Substitutions in a minibinder against a Pseudomonas NTF2 fold immunity protein

The target, an NTF2 fold immunity protein from Pseudomonas or possibly one domain of it: MSDALTVLKDFMTEMNEWENEYYDLLMKHIECGEDTELIDDQYIEKLKTILERHVLNVGKNYRKLISLNSGSPTTYNFERDVIKPIESTPKQITSLHQQSVGFKNEFKITLKKLEATWKISNRQLLDENDKWYPASI

The starting design, an 86-residue minibinder: MSPRQELMKEIRKAAKEDPEAVKVVLQIMNNDDLSYSQVEEILEKIDDISAAALAALLYLAKRKNSDHADEIKRVFIKKLKELEEK

Here is the predicted structure of the unmutated complex.
């Protein structure tokens, strides 16, 4: 597995854990009528760590720190979903990501090499007209 | 209070009346990039819709697709009329 695919796998695994944990706590607080502010603060910090490790802070790549969107089924799951590398250069790798459950969206995820480190630079969504549009991370 | 926290407050109120709709709202919120057809698909699957679910769907439609906000609003209004006629 290439260094870039290892980064993609680690990102997806860490995001899957983040989303599962936060969703469970969020649902419990909502169902009990409880304020979510403290768990939001905790999970903002955890999410920031994941993004700083694996994702370039360009464009709208860090917008999830504001939205804290979380759902079930999770957005990323490396074992559940289909990942297919489609383009590779020494400094850029693009993979298709097909969600196997939920809305079953298909994405392109691009990683770029900066110095010795691979990071996610952008994600695109395949729309219903077979056109690729920018998608948030 | 932030806009997100204001929305979460409304979601907590709705959870007392319709807990299952909350799961749908969160699923919709988690998909920033919903297309017009995905919104229609969600509405087709909903047999009993709460005001909170509709408010959240309208909020997401407005945020994601300002160019299509009126069309999505029309789809919601159509769905509400269908449910009232049940």
């Amino acid at each position: 597995m290439s260094d870039a695919l290892t980064v993609l796998k680690d990102f997806m695994t860490e995001m899957n854990e983040w989303e599962n944990e936060y969703y469970d706590l969020l649902m419990k607080h909502i169902e009990c009528g409880e304020d979510t502010e403290l768990i939001d603060d905790q999970y903002i910090e955890k999410l920031k760590t994941i993004l700083e490790r694996h994702v370039l802070n360009v464009g709208k790549n860090y917008r999830k720190l504001i939205s804290l969107n979380s759902g079930s089924p999770t957005t990323y799951n490396f074992e559940r979903d289909v990942i297919k590398p489609i383009e590779s250069t020494p400094k850029q790798i693009t993979s298709l990501h097909q969600q196997s459950v939920g809305f079953k969206n298909e994405f392109k995820i691009t990683l770029k090499k900066l110095e010795a480190t691979w990071k996610i630079s952008n994600r695109q969504l395949l729309d219903e007209n077979d056109k690729w549009y920018p998608a948030s991370i | 209070m932030s806009p997100r926290q204001e929305l979460m407050k409304e979601i907590r109120k709705a959870a007392k009346e319709d807990p299952e709709a909350v799961k749908v709202v969160l699923q919709i919120m988690n998909n920033d990039d919903l297309s017009y057809s995905q919104v229609e698909e969600i509405l087709e699957k909903i047999d009993d819709i709460s005001a909170a679910a509709l408010a959240a769907l309208l909020y997401l439609a407005k945020r994601k697709n300002s160019d299509h906000a009126d069309e999505i609003k029309r789809v919601f209004i159509k769905k509400l009329k269908e449910l009232e006629e049940k």

The site included a helical face of the target, bearing Tyr22, Leu26, Met27, Ile30 and Asp40, and loops bearing Asn69, Phe103 and Glu128. The binder's first two helices lay against that face, while the following loop and third helix reached toward Phe103 and Glu128. Every structure here was computed, and every binding outcome was a prediction drawn from a modeled interface, not a measurement.

1. The first mutant carried V22A and S37G, and predicted binding was greatly impaired. Binder Val22, in helix 2, had rested against target Met27 and Ile30, and Ser37, in helix 3, had hydrogen-bonded to target Glu128. The mutant could not be placed reliably. Lost nonpolar bulk or a helix loosened by glycine could each have contributed.

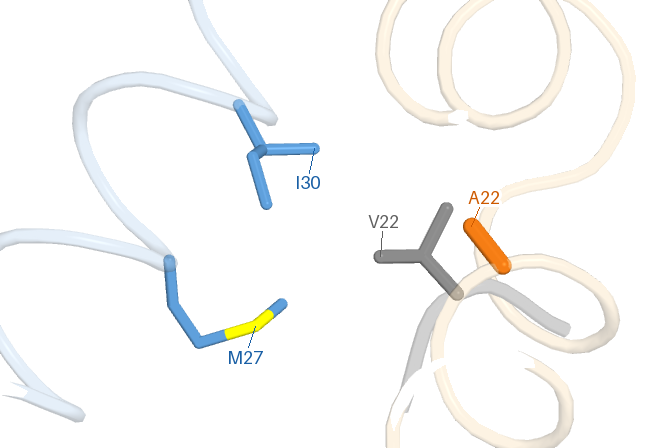
V22A beside target Met27 and Ile30, with the old side chain gray, the new one orange and target residues blue. These views use one predicted model apiece and draw its polar contacts as dashes; only those that persist from model to model count as bonds in the text.

2. Next came R4I, a large predicted regression from the starting design. Binder Arg4, in helix 1, had formed a salt bridge with target Asp40, hydrogen-bonded to Tyr22 and the Ser67 backbone, and leaned on Leu68. Isoleucine offered neither charge nor side-chain donors, which probably explained why no dependable pose emerged.

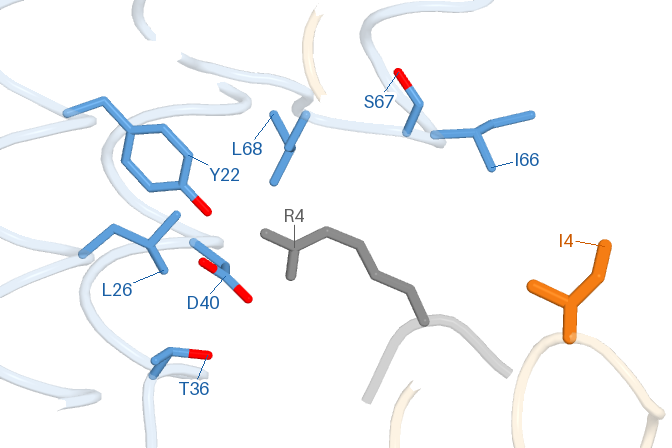
R4I laid onto the earlier design's pose, near target Tyr22, Asp40, Ser67 and Leu68.

3. With N30L, the binder was expected to bind far less tightly. Its Asn30, in helix 2, had hydrogen-bonded to target Glu19 and Thr75 while nestling against Asn69, Ser70 and Gly71. The mutant's placement was uncertain, suggesting that this polar niche needed the amide, which similarly sized leucine lacked.

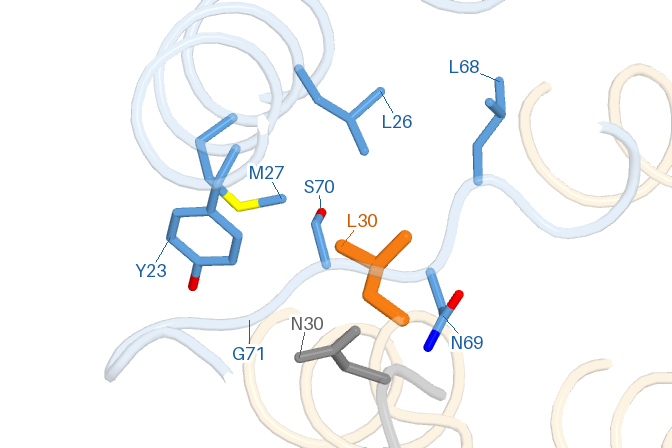
N30L near target Asn69, Ser70 and Gly71.

4. The binder was changed by D33A, and predicted binding was greatly enhanced. Its loop residue Asp33 had only grazed target Leu125, Pro134, Ala135 and Ser136, and alanine just brushed Leu125. The gains lay nearby: binder Asp32 formed a salt bridge with target Arg123, and the binder's Tyr36 backbone hydrogen-bonded to target Glu128. Removing a carboxylate with no partner may have let the loop settle. This mutant became the working design.

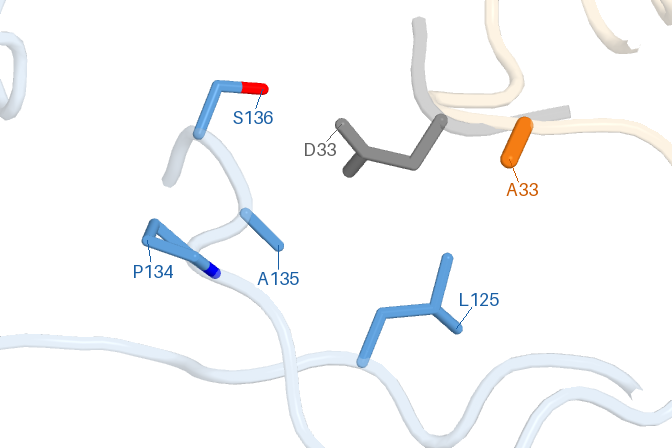
D33A near target Leu125, Pro134, Ala135 and Ser136.

5. Q5S with Q38K marked a large predicted step back from the working design. In binder helix 1, position 5 skimmed target Glu37 before and after. In helix 3, Lys38 kept glutamine's contact with target Phe103 and hydrogen bond to Asn105, but lost the bond to the Phe103 backbone. That loss may have mattered, though the substitutions were not separated, and a new hydrogen bond from binder Ser35 to target Glu128 did not compensate.

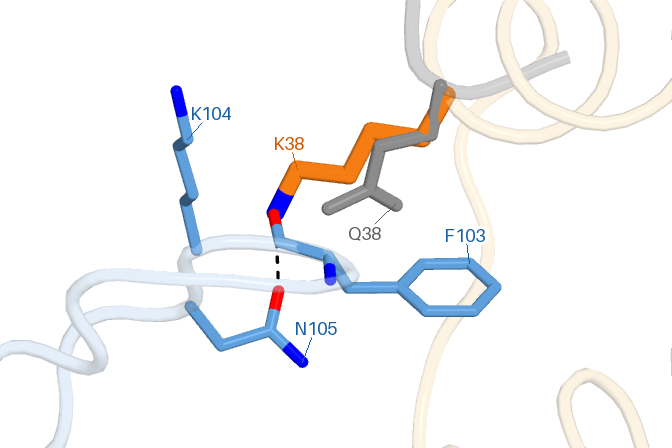
Q38K beside target Phe103 and Asn105.

6. With I28L in helix 2, the binder was expected to bind less tightly. Both isomers made only glancing contact with target Phe103, so the contacts left the decline unexplained.

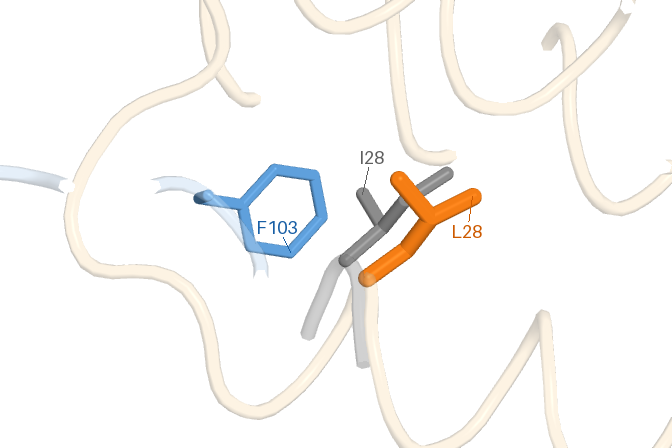
I28L beside target Phe103.

7. The binder received R12S and S35T, and predicted binding was impaired. Its Arg12, in helix 1, had lain along target Gly33 and Glu34, whereas serine scarcely reached Ile30. Loop position 35 stayed against target Glu128. Binder His68 gained a hydrogen bond to target Asn129, but binder Asn30 left target Gly71 and binder Asp32 lost its salt bridge to Arg123. Shortening residue 12 was a plausible cause, though not isolated here.

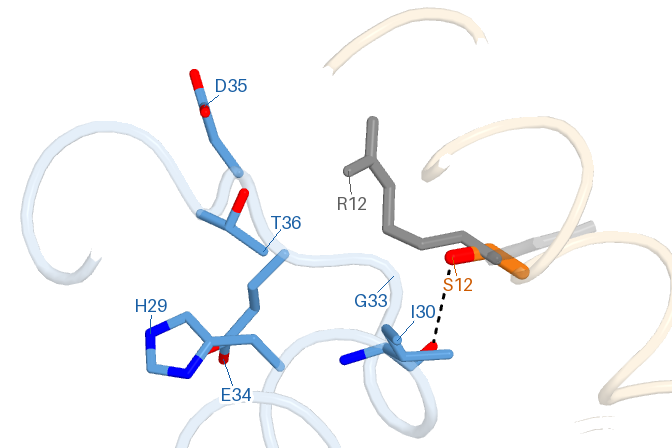
R12S near target Ile30, Gly33 and Glu34.

8. Q38D on its own was a large predicted regression. Binder Gln38 had lain against target Phe103 and hydrogen-bonded to its backbone and to Asn105, and the mutant found no convincing pose. Aspartate, shorter and unable to donate hydrogen bonds from its side chain, probably could not stand in for the amide.

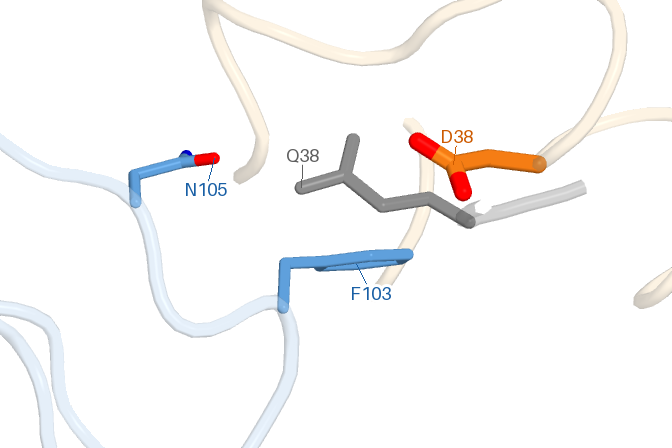
Q38D beside target Phe103 and Asn105.

9. With D67E and H68R, the binder was expected to bind more tightly. In this binder loop, Asp67 had made no lasting target contact, and Glu67 merely brushed target Asn129. His68 had hardly met target Glu128, but Arg68 formed a salt bridge with it. The longer, positively charged side chain was the likelier source of the gain, although neither substitution was tried alone. Both were carried into the working design.

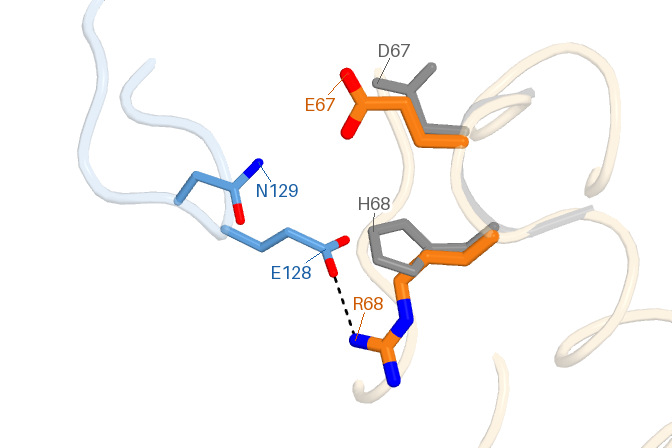
H68R and D67E near target Glu128 and Asn129.

10. The binder was changed by R12A, and predicted binding fell sharply. Its Arg12 had stretched across target Ile30, Gly33 and Glu34. Alanine kept only a faint touch on Ile30, and binder Met8 also lost contact with that residue. Arginine had shown no salt bridge here, so its value seemed to lie in its reach.

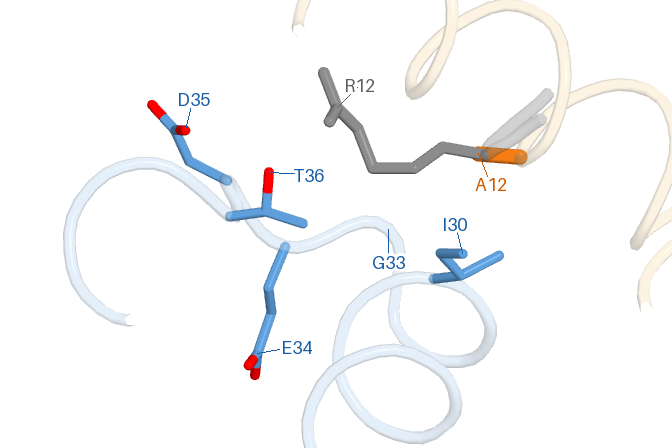
R12A near target Ile30, Gly33 and Glu34.

11. Q38D, now on the updated working design, was again a large predicted regression. Binder Gln38 had held the same contacts with target Phe103 and Asn105, and again the mutant could not be positioned with confidence. The added salt bridge at binder Arg68 evidently did not make them dispensable.

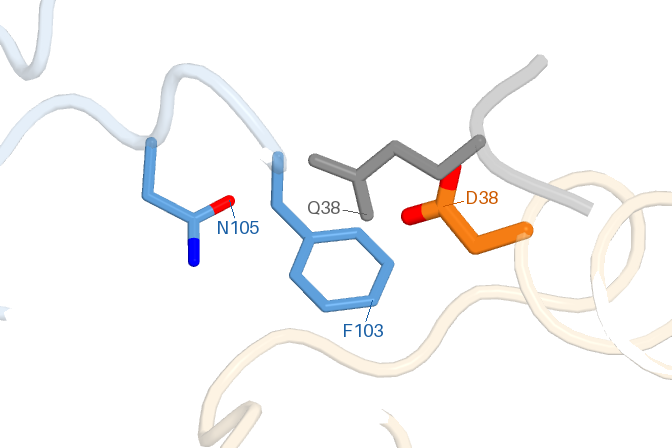
Q38D near target Phe103 and Asn105.

12. With N31Q, the binder was expected to bind far less tightly. Like asparagine, glutamine in this loop touched target Phe103 and hydrogen-bonded to Asn105. Farther off, binder Arg4 traded its hold on target Ser67 for a hydrogen bond to the Leu68 backbone, binder Met8 left target Leu26, and binder Leu26 gained contact with target Met27 and Ile30. The extra methylene may have shifted the whole binder, but local contacts did not explain the loss.

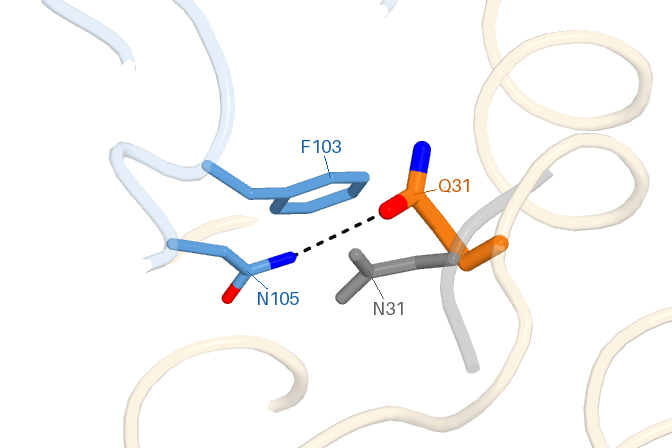
N31Q beside target Phe103 and Asn105.

13. The binder took D32G and S35T, and predicted binding was greatly impaired. Its loop residue Asp32 had paired with target Arg123, rested on Ala135 and hydrogen-bonded to Ser136, while glycine held no stable contact. Thr35 stayed against target Glu128. Binder Asn30 gained a hydrogen bond to target Lys64, and binder Asn65 lost one to Glu128. The missing carboxylate was the natural suspect, though S35T could have contributed.

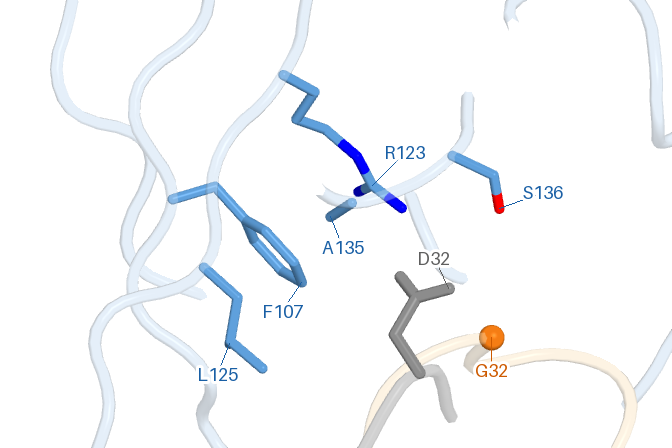
D32G near target Arg123, Ala135 and Ser136.

14. R12N with Q38D fell far below the working design in predicted binding. Binder Arg12 had covered target Ile30, Gly33 and Glu34, and Gln38 had engaged target Phe103 and Asn105. No trustworthy pose remained. Since Q38D alone had done as much, this said little about asparagine at 12.

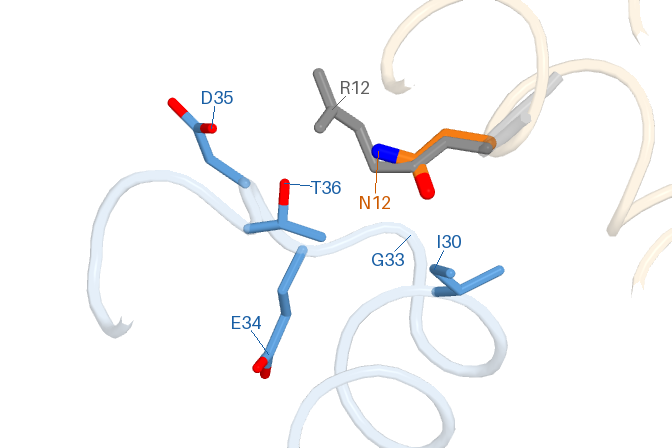
R12N near target Ile30, Gly33 and Glu34.

15. With N30G and L58M, the binder was expected to bind far less tightly. Its Asn30 had hydrogen-bonded to target Glu19 and Thr75, whereas Leu58, in helix 4, had no persistent target contact. The mutant's pose was unresolved. As with leucine at 30, loss of the amide was the likely reason, although an effect of L58M could not be excluded.

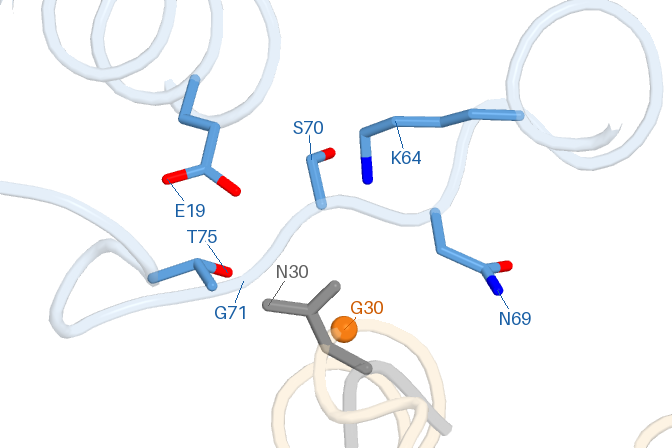
N30G near target Glu19, Asn69, Ser70 and Thr75.

16. The binder was changed by R4K, and predicted binding dropped steeply. Lysine kept the charge but replaced arginine's links to target Tyr22, Asp40 and Ser67 with a hydrogen bond to the Leu68 backbone. Binder Met8, Asp32 and Asn65 also lost their respective contacts with target Leu26, Ala135 and Glu128. Together with R4I, this suggested a need for arginine's broad guanidinium group, which can serve several partners at once.

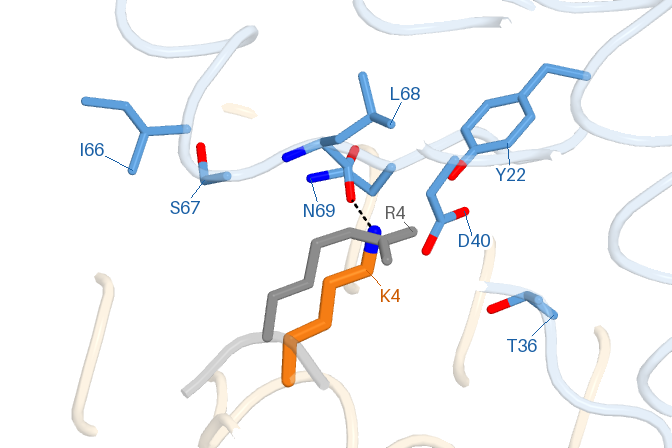
R4K near target Tyr22, Asp40, Ser67 and Leu68.

17. N31Q with L34V was a large predicted regression. Both binder loop positions still touched target Phe103, and Gln31 kept the hydrogen bond to Asn105. Binder Asn30 gained a hydrogen bond to target Lys64, while binder Arg4 no longer rested against target Ser67. These small shifts hardly explained the outcome, and N31Q had already been costly alone, leaving valine's effect unknown.

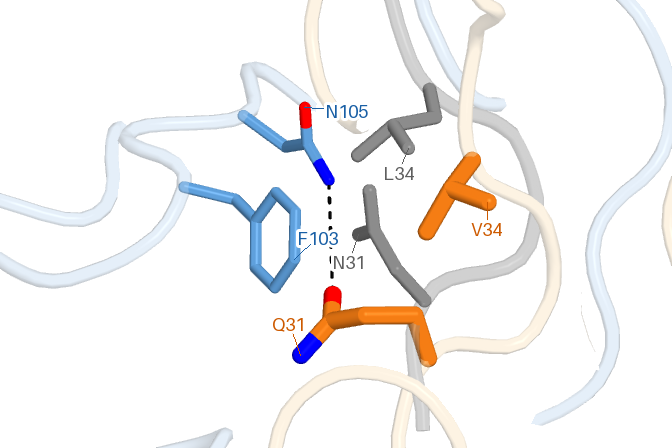
N31Q and L34V near target Phe103 and Asn105.

The best design overall was mutant 9, carrying D33A, D67E and H68R. Its modeled interface was confident, and it was predicted to bind far better than the start.

The final sequence: MSPRQELMKEIRKAAKEDPEAVKVVLQIMNNDALSYSQVEEILEKIDDISAAALAALLYLAKRKNSERADEIKRVFIKKLKELEEK

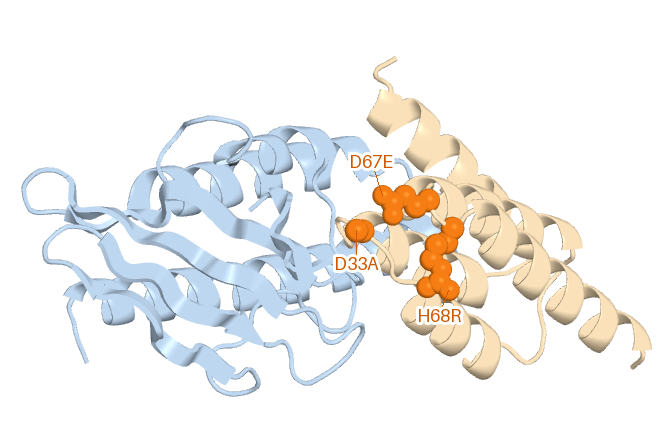
The final complex, with the target pale blue, the binder pale orange and side chains that differ from the start as orange spheres.

On the target's helical side, the predictions favored binder Arg4 for the pocket of Tyr22, Asp40 and Ser67, a long side chain at 12 to span Ile30 to Glu34, and Asn30 for Glu19 and Thr75. Nonpolar binder residues at 8, 11 and 22 covered target Leu26, Met27 and Ile30, though none was tested alone. Around target Phe103 and Asn105, the models preferred binder Asn31 and Gln38, with nonpolar Leu34 and Ile42 alongside. They also favored small, uncharged Ala33 and, on evidence from paired substitutions, binder Asp32 opposite target Arg123 and binder Arg68 opposite target Glu128. They argued against removing the amide at 30, shortening residue 12, placing aspartate at 33 or 38, or assuming that similar residues were interchangeable, since R4K, I28L and N31Q each weakened predicted binding.